Student: The target is a bacterial PaaI family thioesterase, with this sequence: MARLNPQHIEAVIALINRGPFFEHLSMRVLELGPAHSLVEMEVGRKHLTPFGGLHGGAYAAVIDTAAYWSAYADLAEGVGLTTLDLRVDFLAPFQAGKIRVQGRCLRKGRTICLTEATAFDSENRQLAHGISKLMVLKKAQSIEDAVAFLGSAPLPPKFL

The starting binder is an antibody Fv, with these chains: VH: EVQLVESGAEVKKPGSSVKVSCKASGGTFSELVLSWVRQAPGQGLEWMGRIIIILDYTRYAQKFQGRVTITADESTSTAYMELSSLRSEDTAVYYCARLHALQGNSKGDYWGQGTTVTVSS VL: QSALTQPASVSGSLGQSVTISCTGTSSGGGRVVADSWYQQHPGKAPNLMIYDTVRPSGVSNRFSGSKSGNTASLTISGLQAEDEADYYCSSLQVPARIVFGGGTKLTVL

In silico complex, binder last:
Amino acid sequence: MARLNPQHIEAVIALINRGPFFEHLSMRVLELGPAHSLVEMEVGRKHLTPFGGLHGGAYAAVIDTAAYWSAYADLAEGVGLTTLDLRVDFLAPFQAGKIRVQGRCLRKGRTICLTEATAFDSENRQLAHGISKLMVLKKAQSIEDAVAFLGSAPLPPKFL
Amino acid sequence: EVQLVESGAEVKKPGSSVKVSCKASGGTFSELVLSWVRQAPGQGLEWMGRIIIILDYTRYAQKFQGRVTITADESTSTAYMELSSLRSEDTAVYYCARLHALQGNSKGDYWGQGTTVTVSS
Amino acid sequence: QSALTQPASVSGSLGQSVTISCTGTSSGGGRVVADSWYQQHPGKAPNLMIYDTVRPSGVSNRFSGSKSGNTASLTISGLQAEDEADYYCSSLQVPARIVFGGGTKLTVL
Repeated sequence: MARLNPQHIEAVIALINRGPFFEHLSMRVLELGPAHSLVEMEVGRKHLTPFGGLHGGAYAAVIDTAAYWSAYADLAEGVGLTTLDLRVDFLAPFQAGKIRVQGRCLRKGRTICLTEATAFDSENRQLAHGISKLMVLKKAQSIEDAVAFLGSAPLPPKFL
Repeated sequence: EVQLVESGAEVKKPGSSVKVSCKASGGTFSELVLSWVRQAPGQGLEWMGRIIIILDYTRYAQKFQGRVTITADESTSTAYMELSSLRSEDTAVYYCARLHALQGNSKGDYWGQGTTVTVSS
Repeated sequence: QSALTQPASVSGSLGQSVTISCTGTSSGGGRVVADSWYQQHPGKAPNLMIYDTVRPSGVSNRFSGSKSGNTASLTISGLQAEDEADYYCSSLQVPARIVFGGGTKLTVL
């Protein structure tokens, strides 16, 4: 069985964290691996609604990111994903500080991945939960497309 | 509340290996992300690596890559750190820890009591 | 050499305030800034005192953290004899790894 190359994962994390939306939202992927991701967002004034709470769209963005990348490591090399849906339940208010979002791939099918992500504050209060279905794409939206868009050296091979 | 209890002190010869255990209680073992942190006499803290137990997924500090192996046994709620090709510089106290920074839900830290490993001829 | 630099020692008198600095360096094109502070008494495991802007339950409000640029600071007000210990800053790296500073010995006079 091919083993996941840790150097590939490190390079992918470094690459995707240069993404313009990640920068815009002060969001970064801290870890990804088999059926797993960990994402952090530093919430400040730019993320707030006119009422001073964290915007539902910002919750959705970080939940979507964690769910998506929780499915990445288990994909064959050269295979991409696209989001089919995202449902987010907003469970508690939040105004400032770091949010940690744990993504899990609940089921990896040949065509559809079922994923979830849960957001926590620094006091371990559950802030939001989301579920997302992703479609597996054989020749589109692979990590190589991100290499081309963001400009980087070729990635190490995904599997050893 | 998680408690981490480590195995007893060990004396090892250069070139051998050591395997330190860390038994967890008071929580759900599979949900832990456990790290190993060492401290040589009179020196600072040094993170060695961690395991995401439910996924059996490890990451190691670059310095220890190739010499350290971290494992977990869910049936006994015990994590292990094995360090091979020991040398005198590996003499240290070895801690297992649940570090807030690496856990998806931030419930603070839990640390084992530390295991002294002495490497001498 | 650690990517986080702390002074080897600091001292302060009972009842006064001290500040311990922790300065990160660039490595591999990224900026390192400490996000956590630990206190360690001799023979004991480290104890988490501060992470970012949060004090864990049970940590005295005499301890506070701040950041400016690449430097994080731990301030201890109203120094007590029990504060005499080693203090370590740490930073979460991407991908998820932990780096500790070299440590600062606090002496209470």

Which part of the target are we looking at?

Tutor: Mostly strands, roughly target R28 to E42 and K98 to Q102, plus F120, bordered by loops and a helix carrying I9 and E10. The surface mixes charged and nonpolar side chains. All structures and binding changes here are computed, and none is measured. Numbering runs sequentially along each chain, and each variant is compared with the baseline, the best design so far.

Student: Should I prioritize light-chain P95->R when choosing which binders to make?

Tutor: The starting design cannot be placed reliably on the target, so this CDR-L3 proline has no known partners. Deprioritize the edit, as predicted binding falls. The variant's placement is also uncertain, so contacts cannot explain why.

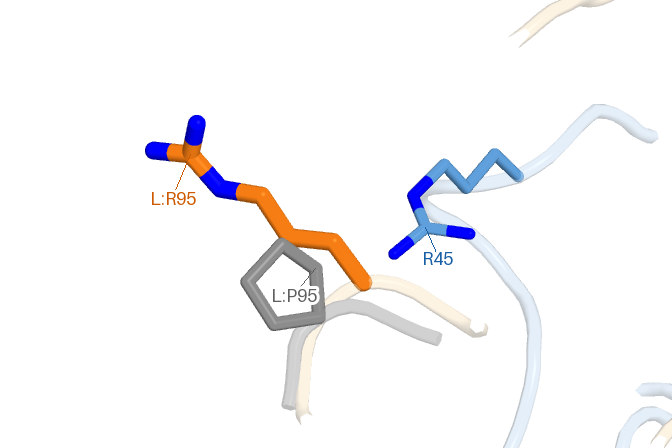
Light-chain P95->R near target R45, with the old binder laid onto the new pose, the old side chain gray, the new one orange and target residues blue. Here and below, any dashes link polar atoms that lie close in one sampled model; the text follows the consensus of the predictions, so the two can differ.

Student: What happens to affinity with light-chain D52->L?

Tutor: The partners of this CDR-L2 aspartate are likewise unknown. Predicted affinity falls, again without a trustworthy structure to interpret. The start remains the baseline.

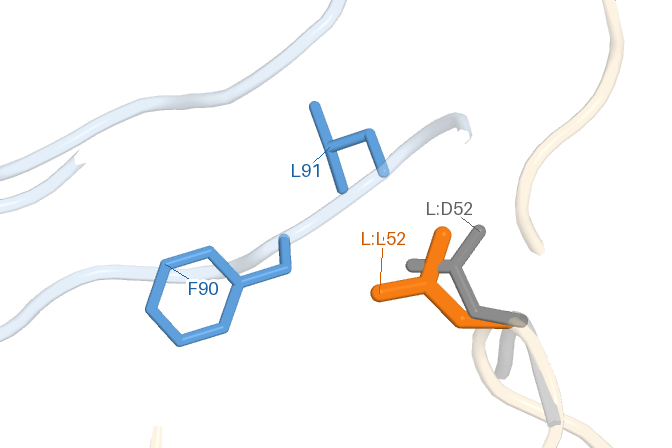
Light-chain D52->L near target F90 and L91, with the old binder laid onto the new pose.

Student: Does heavy-chain Y57->W make this a weaker binder?

Tutor: This CDR-H2 tyrosine has no dependable contacts to compare. The prediction is a stronger binder, now with a defined pose in which the tryptophan rests against target L4, I9 and P34. Its broad ring may anchor the loop on that nonpolar patch. This becomes the baseline.

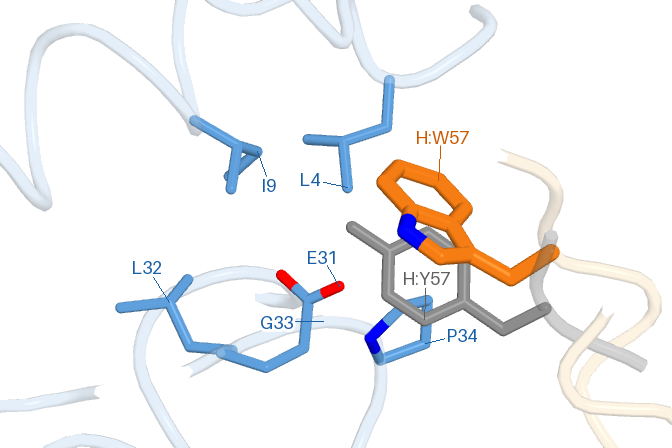
Heavy-chain Y57->W beside target L4, I9 and P34.

Student: What is the effect of heavy-chain R50->L with light-chain R97->P?

Tutor: Heavy-chain R50 forms a salt bridge with target E31, and light-chain R97 with target E10. The predicted effect is strongly negative, and the binder no longer settles convincingly. Losing the charge pairing is a plausible cause, though the two edits cannot be separated.

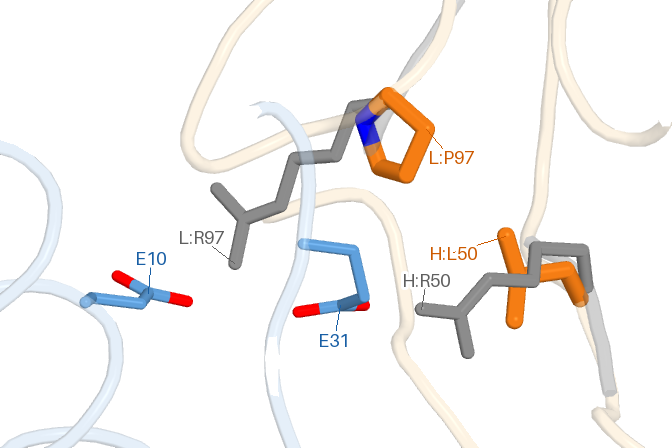
Heavy-chain R50->L and light-chain R97->P near target E10 and E31, with the variant laid onto the earlier pose.

Student: Is heavy-chain R59->S one to prioritize?

Tutor: This CDR-H2 arginine pairs with target E10 and E31. No, modelled binding drops sharply, and the pose becomes uncertain. Serine is short and neutral, so this lone edit suggests that a positive charge reaching those glutamates matters.

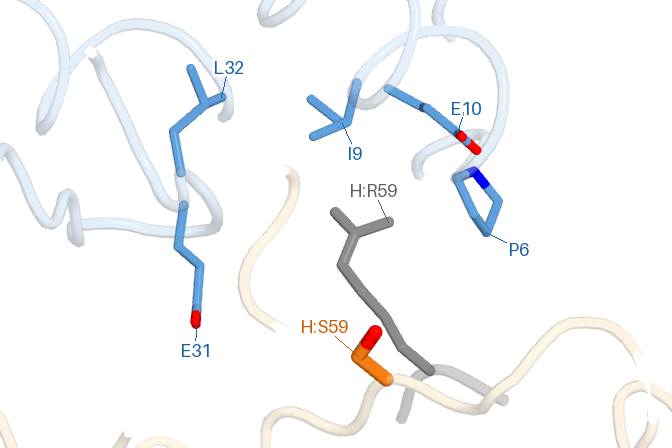
Heavy-chain R59->S with target I9, E10 and E31.

Student: How does affinity respond to light-chain V94->P?

Tutor: The valine, in CDR-L3, lies against target R28 and L30. Predicted affinity rises, and the edit is kept. Proline holds on to target L30. Salt bridges appear from light-chain D35 to target R100 and from light-chain K67 to target E42, while light-chain D52 loses its bridge to target K98. Proline may stiffen the loop in a way that seats the chain better.

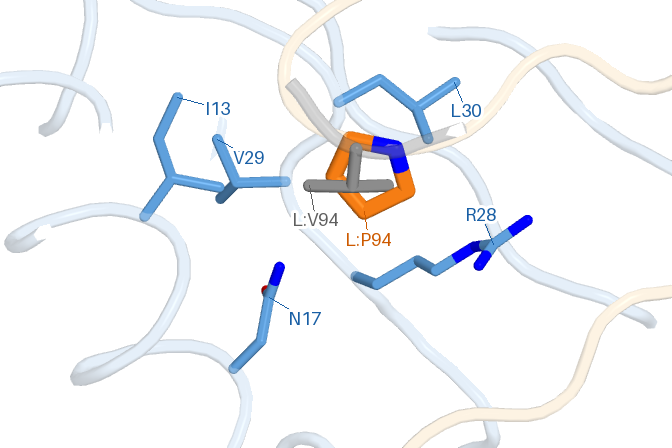
Light-chain V94->P beside target R28, V29 and L30.

Student: Does heavy-chain L55->Y weaken binding?

Tutor: This CDR-H2 leucine touches target H36. No, binding is predicted to strengthen, so the edit joins the baseline. Tyrosine covers target A35 as well as H36, and heavy-chain W57 gains contact with target P6 and I9. The larger, flat side chain probably fills out this edge of the interface.

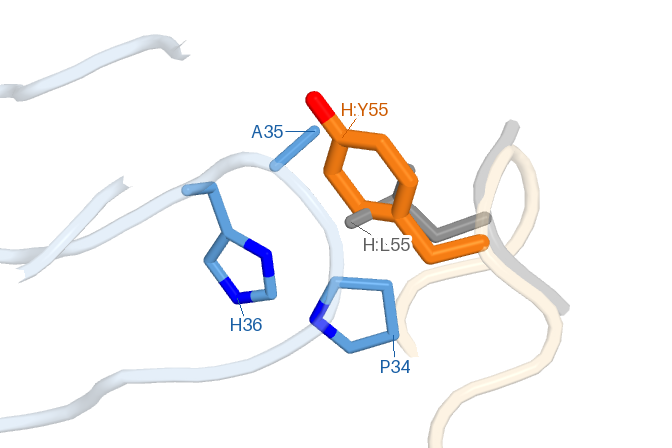
Heavy-chain L55->Y with target P34, A35 and H36.

Student: What is the effect of going back with heavy-chain W57->Y?

Tutor: The tryptophan now spans target L4, P6, I9, G33, P34 and H36. The computed effect is about neutral, so the baseline stands. Tyrosine gives up target L4, P6 and I9 but hydrogen-bonds to the backbone of L32, perhaps an even trade. Elsewhere, heavy-chain R59 gains a bridge to target E10, and heavy-chain A101 loses a backbone hydrogen bond to target R100.

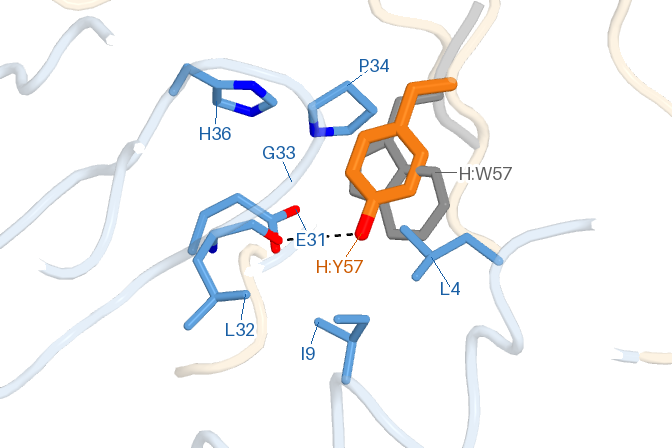
Heavy-chain W57->Y among target L4, I9, L32, P34 and H36.

Student: Should light-chain A96->K be a priority?

Tutor: This CDR-L3 alanine makes a backbone-to-backbone hydrogen bond with target L30 and touches E31. No, expected binding falls. Lysine keeps those contacts, but heavy-chain R50 and R59 lose their bridges to target E31, with R59 turning to target E10, and heavy-chain I52 leaves target H36. The added charge may compete with the arginines already there.

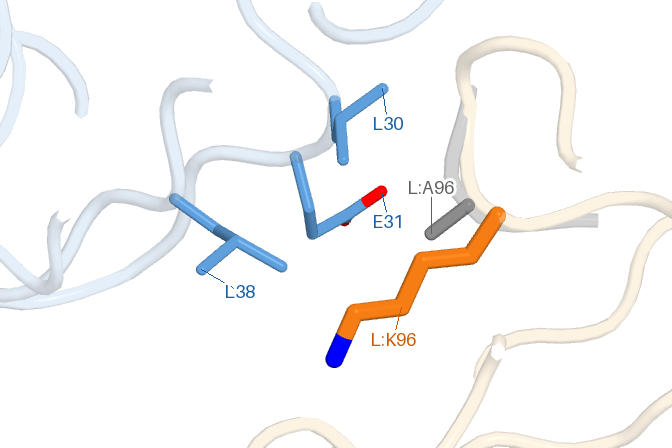
Light-chain A96->K near target L30, E31 and L38.

Student: What happens to affinity with heavy-chain L102->V and light-chain D35->N together?

Tutor: The CDR-H3 leucine has no consistent partner, while the CDR-L1 aspartate pairs with target K98. Predicted affinity falls steeply. The valine only grazes target L38 and R100, and the asparagine scarcely reaches target K98 and R100. Losing a negative charge beside those basic residues could be costly, but neither edit is tested alone.

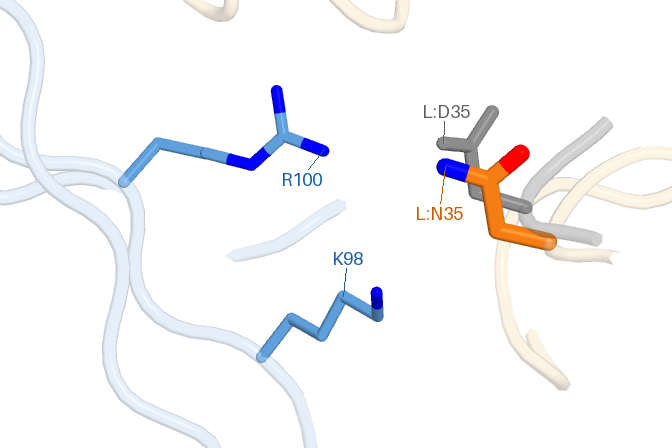
Light-chain D35->N with target K98 and R100.

Student: Is the binder weaker with heavy-chain G104->L?

Tutor: This CDR-H3 glycine just brushes target R100 and F120. No, it is modelled as stronger, and we carry the edit forward. Leucine nestles against target L38, R100 and F120, probably filling space that glycine leaves empty. Heavy-chain H100 also gains a hydrogen bond to target N124, and light-chain R31 a backbone hydrogen bond to target R28.

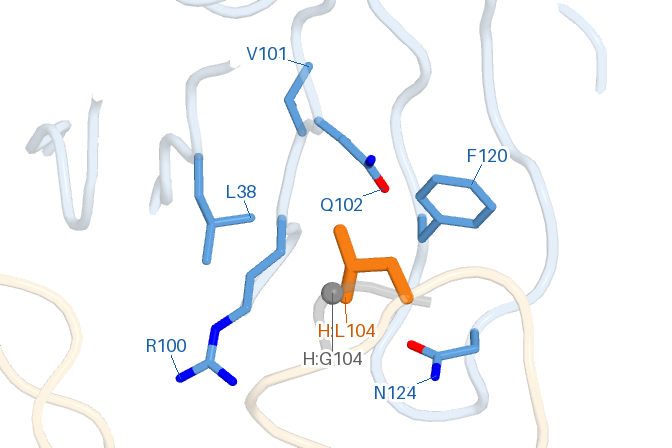
Heavy-chain G104->L among target L38, R100, Q102 and F120.

Student: How about heavy-chain W57->Y with heavy-chain H100->K?

Tutor: The tryptophan covers the same patch as before, and the CDR-H3 histidine touches target N124, hydrogen-bonding to it and to the backbone of S122. Positive, by prediction, so both edits enter the baseline. Tyrosine again bonds to the target L32 backbone, lysine keeps the bond to target N124, and light-chain D52 gains contact with target K98. The tyrosine's earlier neutrality hints that lysine helps, but no variant isolates it and the contacts offer no clear reason.

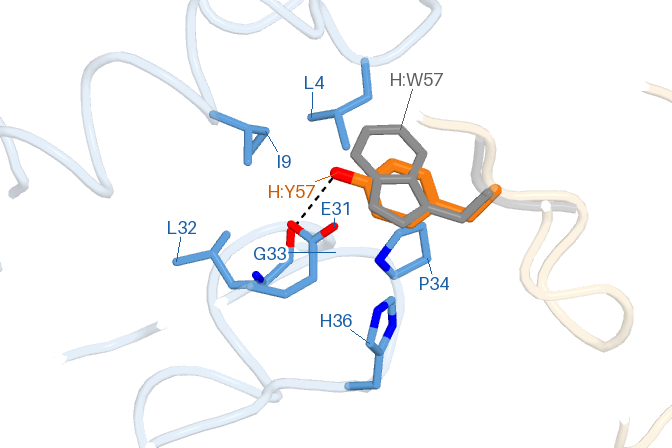
Heavy-chain W57->Y beside target L32, G33, P34 and H36.

Student: Should I prioritize light-chain D52->E with light-chain P95->R?

Tutor: The aspartate touches target K98 and hydrogen-bonds to S122, and the proline leans on target E10. No, predicted binding falls a long way. Glutamate bridges to target K98, while arginine contacts target E10 and I13 and bonds backbone-to-backbone with L30. However, the target S122 hydrogen bond disappears, as do the bridges from light-chain D35 and K67 to target K98 and E42, and heavy-chain N105 leaves target F120. The longer side chains may unsettle the surrounding fit.

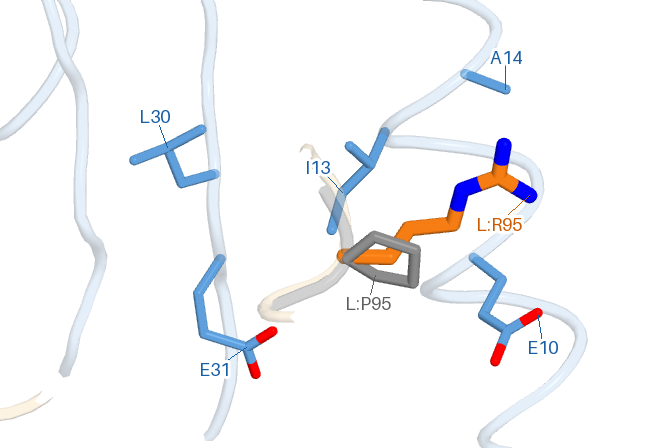
Light-chain P95->R near target E10, I13 and L30.

Student: What does heavy-chain A101->P do to affinity?

Tutor: This CDR-H3 alanine hardly meets target R100. Computed affinity holds about steady, and the baseline stays. Proline only skims target L38 and R100, and heavy-chain N105 loses contact with target F120. Neither alanine nor proline seems to contribute much directly.

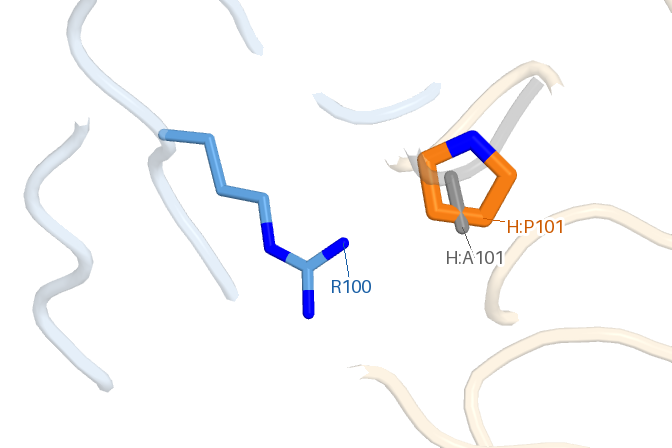
Heavy-chain A101->P beside target R100.

Student: Does heavy-chain N105->P make a weaker binder?

Tutor: The asparagine, also in CDR-H3, sits against target F120. No, predicted binding is essentially unchanged, and the edit is not kept. Proline touches target F120 and N124, but heavy-chain L104 loses target L38 and Q102, so the gain and losses may cancel.

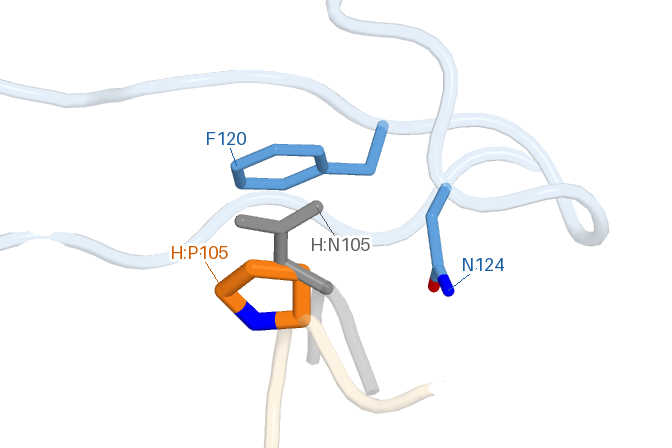
Heavy-chain N105->P with target F120 and N124.

Student: Briefly, what is the effect of light-chain L92->P?

Tutor: This CDR-L3 leucine presses against target L30 and R100. The modelled effect is negative. Proline makes a backbone hydrogen bond to target R28 but loses that packing, and light-chain D52 slips off target K98. The position probably needs leucine's nonpolar reach.

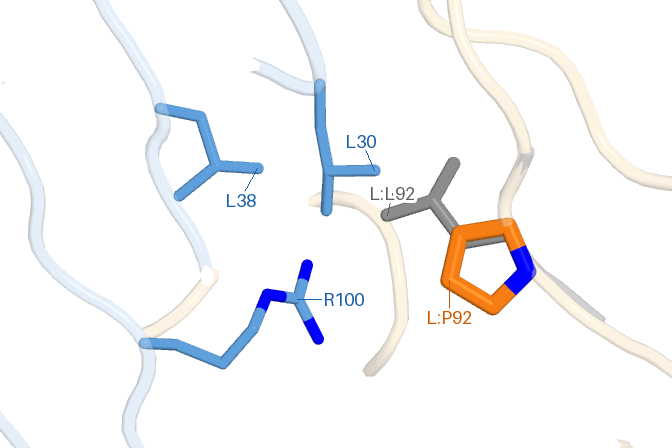
Light-chain L92->P near target L30, L38 and R100.

Student: Would you prioritize heavy-chain R50->I with light-chain P95->A?

Tutor: The arginine pairs with target E31, and the proline touches target E10. No, expected binding is far weaker. Isoleucine finds no lasting partner, while alanine bonds backbone-to-backbone with target L30. Heavy-chain L104 and N105 lose target Q102 and F120 respectively, and light-chain D35 loses its bridge to target K98. Both variants lacking heavy-chain R50 fare very poorly, suggesting its charge matters, though each carries another edit.

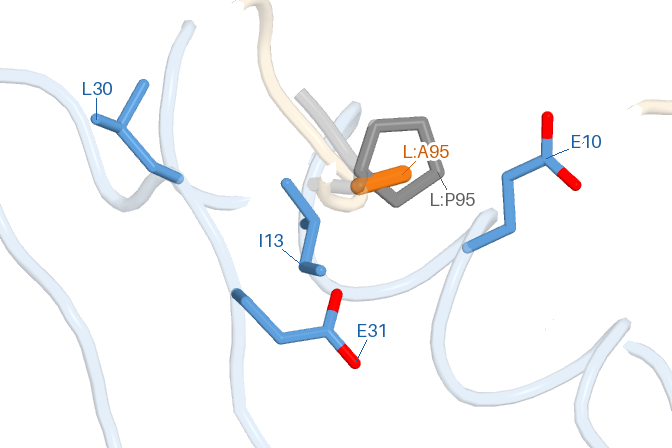
Light-chain P95->A with target E10, I13, L30 and E31.

Student: Which design comes out best overall?

Tutor: The one carrying heavy-chain L55->Y, H100->K and G104->L with light-chain V94->P, and with heavy-chain position 57 back at tyrosine. Its predicted binding is far better than the start's, and its interface is modelled with confidence.

Its sequence is: VH: EVQLVESGAEVKKPGSSVKVSCKASGGTFSELVLSWVRQAPGQGLEWMGRIIIIYDYTRYAQKFQGRVTITADESTSTAYMELSSLRSEDTAVYYCARLKALQLNSKGDYWGQGTTVTVSS VL: QSALTQPASVSGSLGQSVTISCTGTSSGGGRVVADSWYQQHPGKAPNLMIYDTVRPSGVSNRFSGSKSGNTASLTISGLQAEDEADYYCSSLQPPARIVFGGGTKLTVL

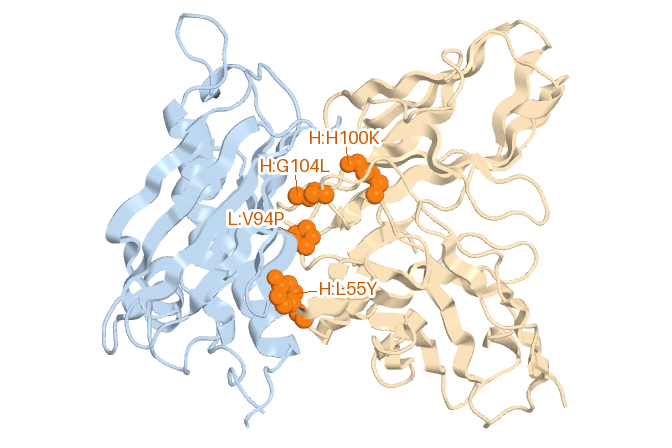
The whole final complex, with the target pale blue, the binder pale orange and side chains that differ from the start as orange spheres.

Student: So what does this target want from a binder?

Tutor: The predictions favor matching its charges. Arginines at heavy-chain 50 and 59 and light-chain 97 meet target E31 and E10, light-chain D35 meets target K98 and R100, and light-chain K67 meets target E42.

They also favor covering its nonpolar surfaces: aromatic rings at heavy-chain 55 and 57 over target P34 to H36, leucine at heavy-chain 104 against target L38 and F120, and light-chain L92 and P94 on target L30. At the rim, heavy-chain K100 and light-chain D52 supply hydrogen bonds to target N124 and S122.

They argue against removing the paired charges, crowding target E31 with a lysine at light-chain 96, or replacing light-chain D52 or P95 with the residues tried. Proline needs judging by position, since it is predicted to help at light-chain 94, hurt at light-chain 92 and change little at heavy-chain 101 and 105. Finally, weigh any new contact against what it displaces elsewhere.